User: What surface does this minibinder cover on its target, the ethyl tert-butyl ether degradation protein EthD from Gammaproteobacteria?

Target: MNEYVLVVYSNPAPGLEQEYNDWYNNQHLKDVLAQPGYISARRFKLTDFKLDEAMPDPSHQYVAFYNMVTDDPEKALNDMKTRVETGVIGLTEAMAPDFLAFCYAAASPMAYE

Starting binder: SEKSEFYDKLLEKFEDYFEKKAKKLGIDIKDIPFLGFLFLFRVFAKENGKDYKELATPEFLEKARKFYEELMQ

Reply: It covers the target's helical stretch from K81 to T86, the following loop through F99, and nearby P14. The patch mixes greasy and acidic side chains. Here, P14 and residues numbered above 80 are the target's; the rest are the binder's. All structures and binding effects are computed estimates, untested by experiment.

User: Is I27K with L35F an upgrade over the starting design?

Reply: No, it's a large predicted downgrade, with no reliable bound arrangement. Loop residue I27 originally rests against P97 and D98, and L35 in helix 2 against K81, V84, E85 and F99. Either the added charge or the bulkier ring could be responsible.

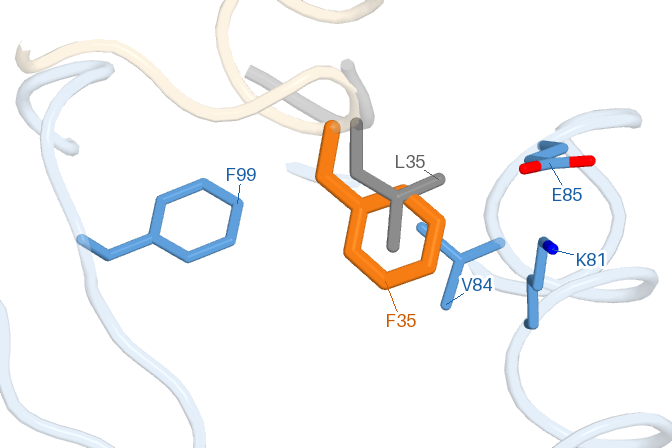
L35F beside target K81, V84, E85 and F99, with the old side chain gray, the new one orange and target residues blue. Only one of the repeated predictions is pictured each time, with dashes for its possible hydrogen bonds; the text follows the consensus of the predictions, so the two can differ.

User: Tell me whether L61E affects binding.

Reply: It seems to: predicted binding weakens. L61 in helix 3 lies against E85, whereas glutamate makes no lasting contact, plausibly because the acids repel. K21 gains a salt bridge to E93, but L25 loses P14 and R42 loses its backbone hydrogen bonds to V84 and I89.

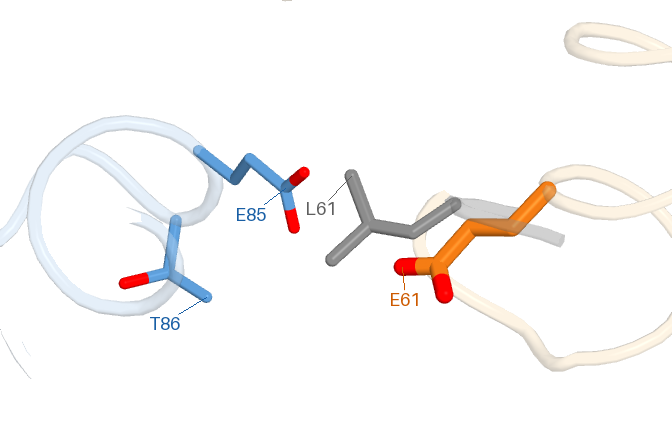
L61E near target E85 and T86.

User: Is binding better after I27L with P33S, or not?

Reply: Not better; it's predicted to be about the same. Leucine preserves the contacts with P97 and D98. Loop residue P33 sits against D98 and F99, while serine only grazes F99, so that close fit appears dispensable.

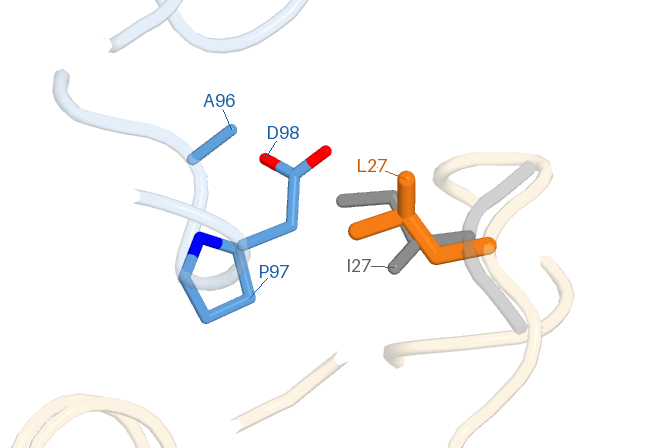
I27L beside target A96, P97 and D98.

User: True or false: K53E would boost affinity.

Reply: False; predicted affinity stays level. Either side chain at this loop position only brushes T86 and G87, which may explain why charge matters little. The R42–I89 hydrogen bond and Y52–G87 contact disappear without evident cost.

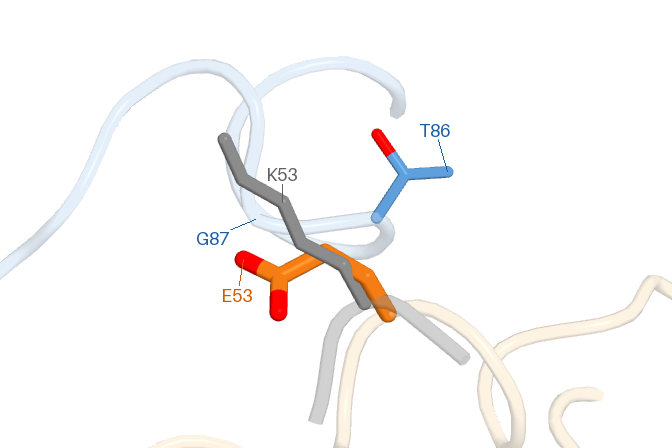
K53E near target T86 and G87.

User: Is G36I an upgrade over the running best?

Reply: No, it's a steep predicted downgrade, leaving no convincing complex. G36 in helix 2 skims P97 and F99. Glycine has no side chain, and there is probably no room for a branched one.

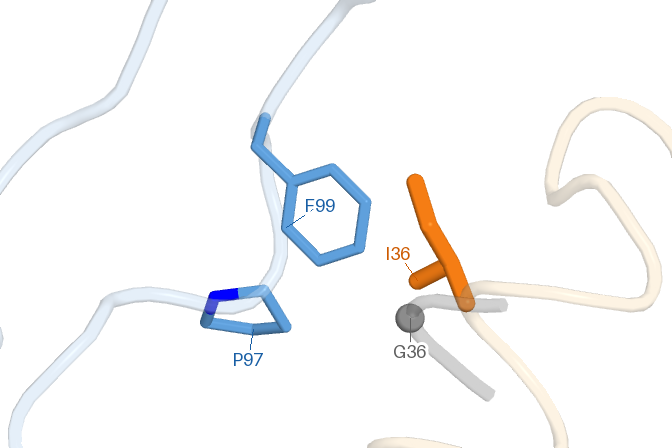
G36I beside target P97 and F99.

User: Tell me whether L25V affects binding.

Reply: It seems to: modelled binding weakens sharply. L25 in helix 1 touches both P14 and P97, but the shorter valine reaches only P14. Spanning both proline rings appears valuable.

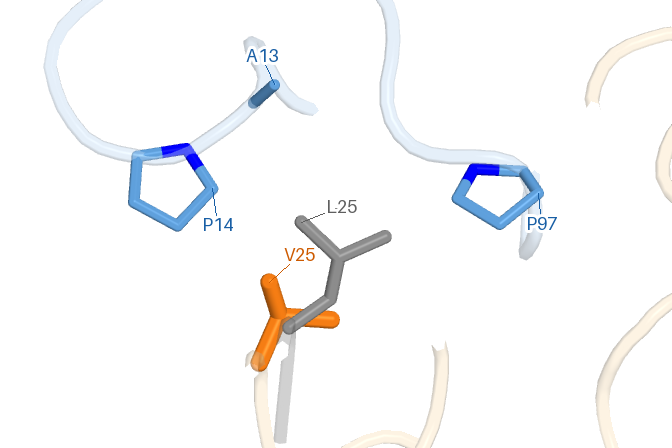
L25V near target P14 and P97.

User: Is binding better after P33H with Y52K, or not?

Reply: It's predicted to be much worse. Histidine only grazes F99 and L100. Lysine loses loop residue Y52's contacts with E85 and G87, including a hydrogen bond to the E85 backbone. R42 bonds to that backbone instead of I89's, and I32 leaves P97. Neither mutation can be singled out.

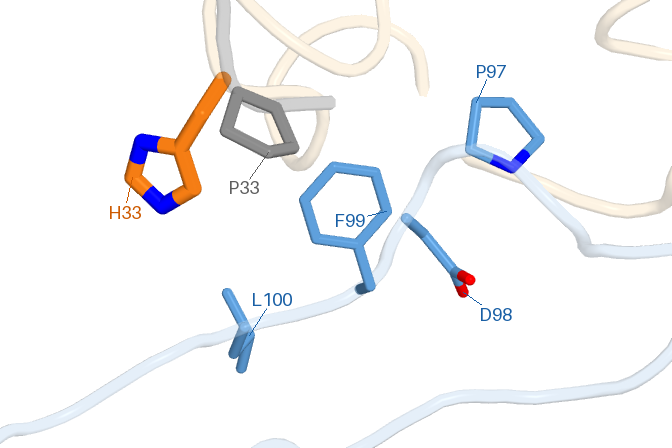
P33H near target P97, D98, F99 and L100.

User: True or false: E19F with V43Q would boost affinity.

Reply: True, predicted affinity goes up, and this design becomes the running best. Position 19 in helix 1 has no stable target contact before or after. Q43 in helix 2 lies against E93 as valine did, and its polar amide may suit that acidic neighbor better. F39 also shifts from T92 and E93 toward F99. The credit belongs to the pair.

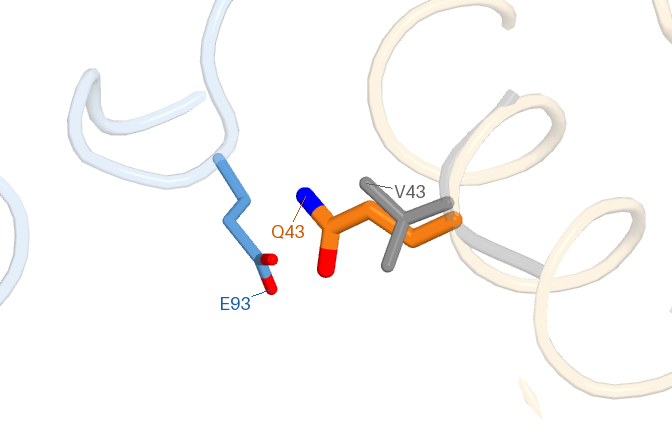
V43Q beside target E93.

User: Is A56L an upgrade over the running best?

Reply: No, it's a major predicted downgrade. Both residues touch T86 from a binder loop, but leucine's bulk may displace its neighbors: Y52 loses its hydrogen bond to E85, L61 leaves E85, and F39 moves from F99 back to T92 and E93. A new K46–E93 salt bridge doesn't compensate.

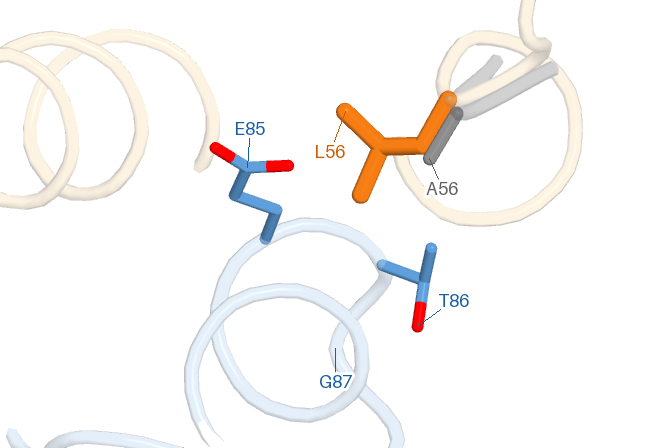
A56L near target E85, T86 and G87.

User: Tell me whether F39L affects binding.

Reply: It seems to: predicted binding improves, so F39L joins E19F and V43Q in the running best. Going in, F39 in helix 2 touches V84, L91, M95 and F99. Leucine keeps only L91 and M95, while K46 gains a salt bridge to E93. The smaller hydrophobic side chain may let the helix settle more comfortably.

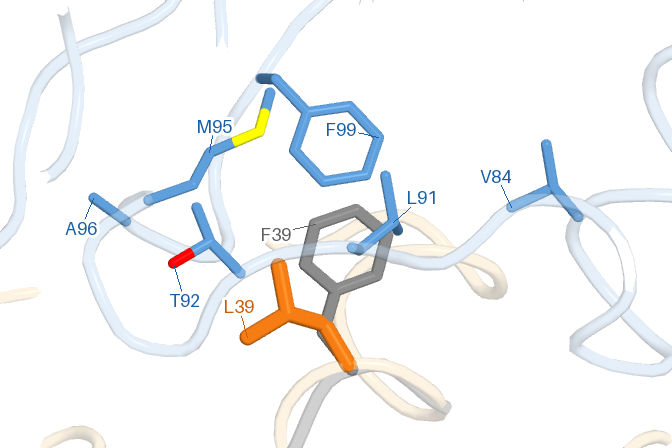
F39L among target V84, L91, M95 and F99.

User: Is binding better after R42K, or not?

Reply: Not better; the prediction is essentially unchanged. R42 in helix 2 donates a hydrogen bond to the V84 backbone, while lysine merely brushes G90 and L91. That bond seems to contribute little.

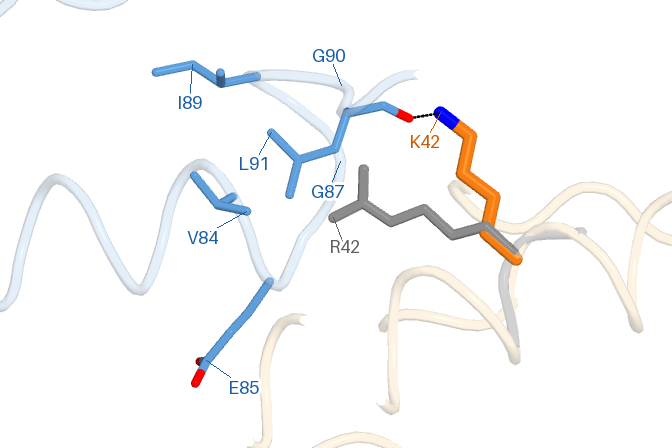
R42K near target V84, G90 and L91.

User: True or false: D31N would boost affinity.

Reply: False; expected affinity holds steady. Both residues sit in a loop at the fringe of D98, probably too far away for removing the negative charge to matter.

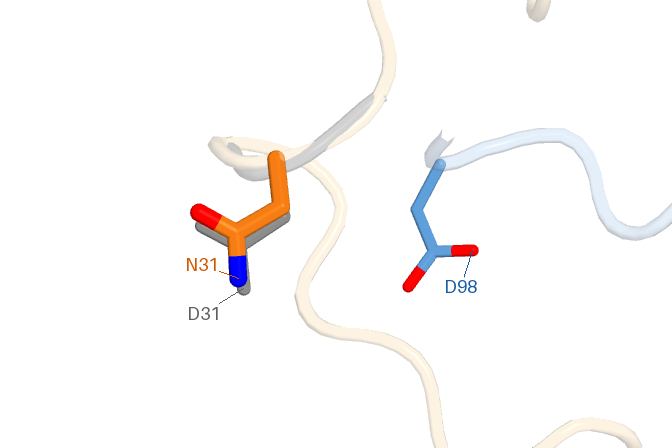
D31N near target D98.

User: Is D31S with R42S an upgrade over the running best?

Reply: No, it's a predicted sideways move. S31 still grazes D98, S42 gives up the V84 hydrogen bond, and L39 slips off M95. Apparently position 42 needs neither length nor charge.

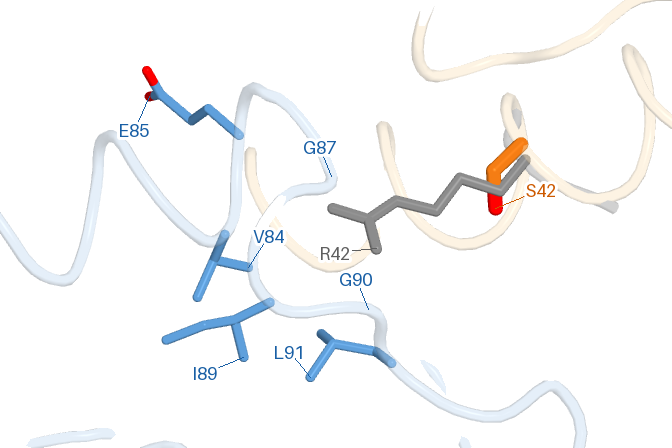
R42S near target V84, G90 and L91.

User: Tell me whether F67L affects binding.

Reply: It doesn't appear to, in the prediction. Neither residue at this helix 3 position holds a target contact. R42 picks up L91, with no clear benefit.

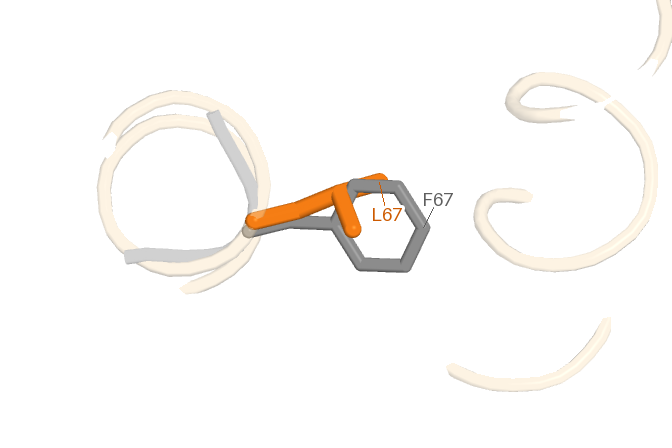
F67L, with no target residue close enough to draw.

User: Is binding better after F34A with K46M, or not?

Reply: No, it's predicted to be worse. In helix 2, alanine drops F34's faint contact with E85, and uncharged methionine cannot keep K46's salt bridge to E93. L35 gains K81, but L39 loses M95 and R65 loses its salt bridge to E85. The lost charge pairs are a plausible cause, though either mutation could contribute.

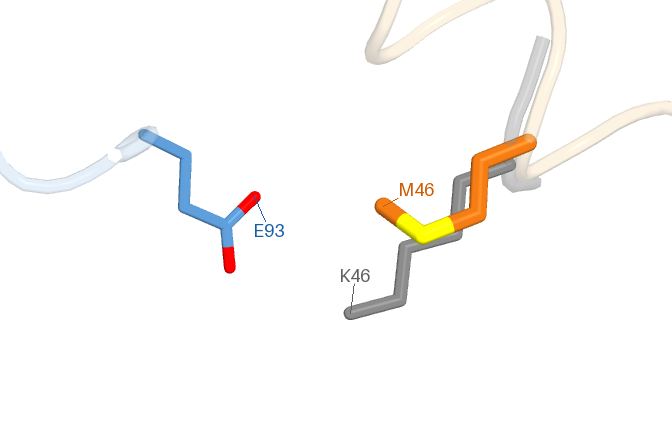
K46M near target E93.

User: True or false: L40R with L61A would boost affinity.

Reply: False; predicted affinity plunges, and no dependable binding position emerges. L40 in helix 2 normally leans on P97, and L61 on E85. A charge against proline or a gap beside E85 could each do harm.

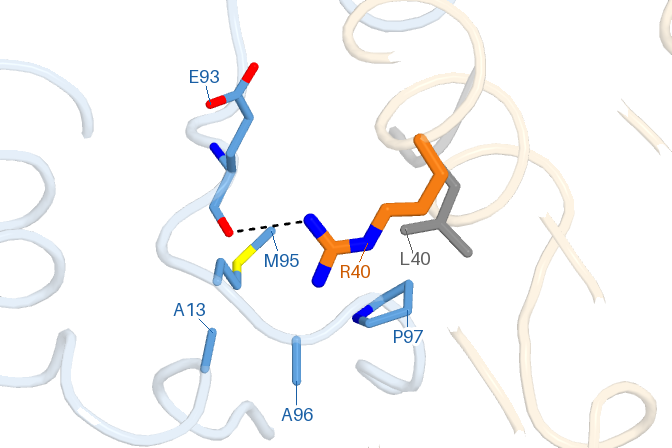
L40R near target E93, M95, A96 and P97.

User: Is L25V with R65A an upgrade over the running best?

Reply: No, it's a predicted downgrade. Valine again keeps P14 and loses P97. In helix 3, alanine removes R65's salt bridge to E85, but also its potentially repulsive approach to K81. The drop is milder than with L25V alone, but the running best has changed since then, so R65A's effect is unclear.

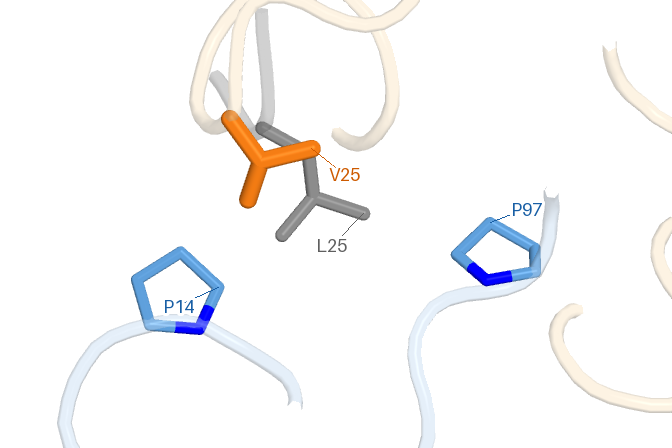
L25V beside target P14 and P97.

User: Tell me whether P33I with L61M affects binding.

Reply: It seems to: computed binding weakens greatly, with no trustworthy placement on the target. Both replacements are hydrophobic, but one may disturb the fit against D98 and F99, the other that against E85. Their effects can't be separated here.

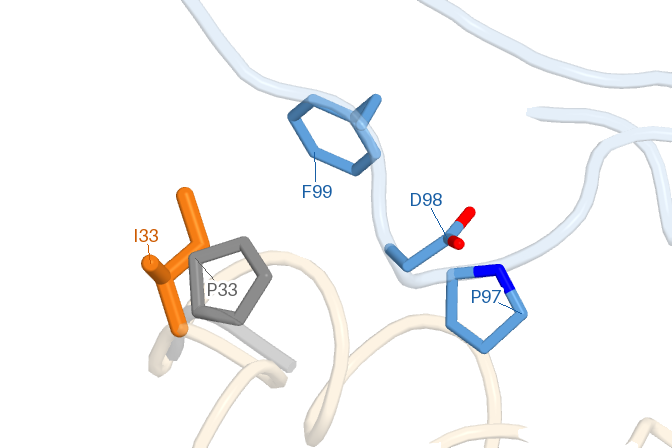
P33I near target P97, D98 and F99.

User: Is binding better after P33V, or not?

Reply: It's predicted to be far worse, again without a credible complex, so a mutation at position 33 alone can be enough. Serine is tolerated alongside I27L, which suggests that proline's ring isn't essential, but that branched or bulky replacements fit poorly beside D98 and F99.

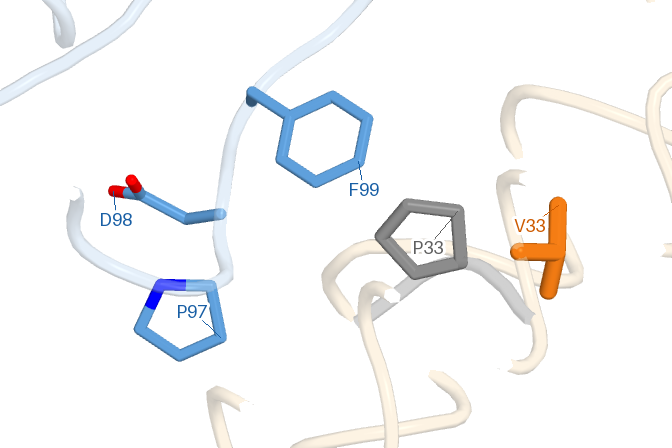
P33V beside target P97, D98 and F99.

User: Which design comes out best overall?

Reply: The one carrying E19F, F39L and V43Q, with a confidently modelled interface and predicted binding far better than the start.

Final binder: SEKSEFYDKLLEKFEDYFFKKAKKLGIDIKDIPFLGFLLLFRQFAKENGKDYKELATPEFLEKARKFYEELMQ

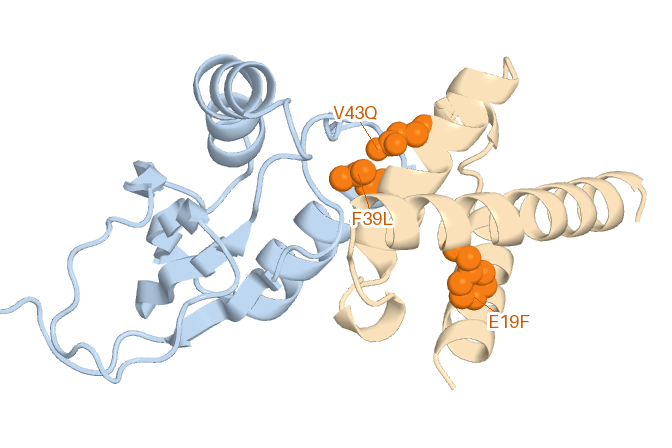
The final complex, with the target pale blue, the binder pale orange and side chains that differ from the start as orange spheres.

User: What does this target want from a binder?

Reply: The predictions favor well-fitted hydrophobic side chains along its loop. Binder L25 spans target P14 and P97, with I27, I32 and L40 also around P97. L35 meets V84 and F99, and leucine beats phenylalanine at position 39, against L91 and M95.

Around target E85, they favor keeping L38, L61 and hydrogen-bonding Y52, with R65 supplying a positive partner. Target E93 is met by Q43 and K46, and F19 comes along with Q43. Of these, only L61 is tested alone.

Binder positions 31, 42, 53 and 67 look tolerant. The predictions argue against bulk in place of G36 or A56, branched residues in place of P33, shortening L25, and an acid at position 61 facing target E85.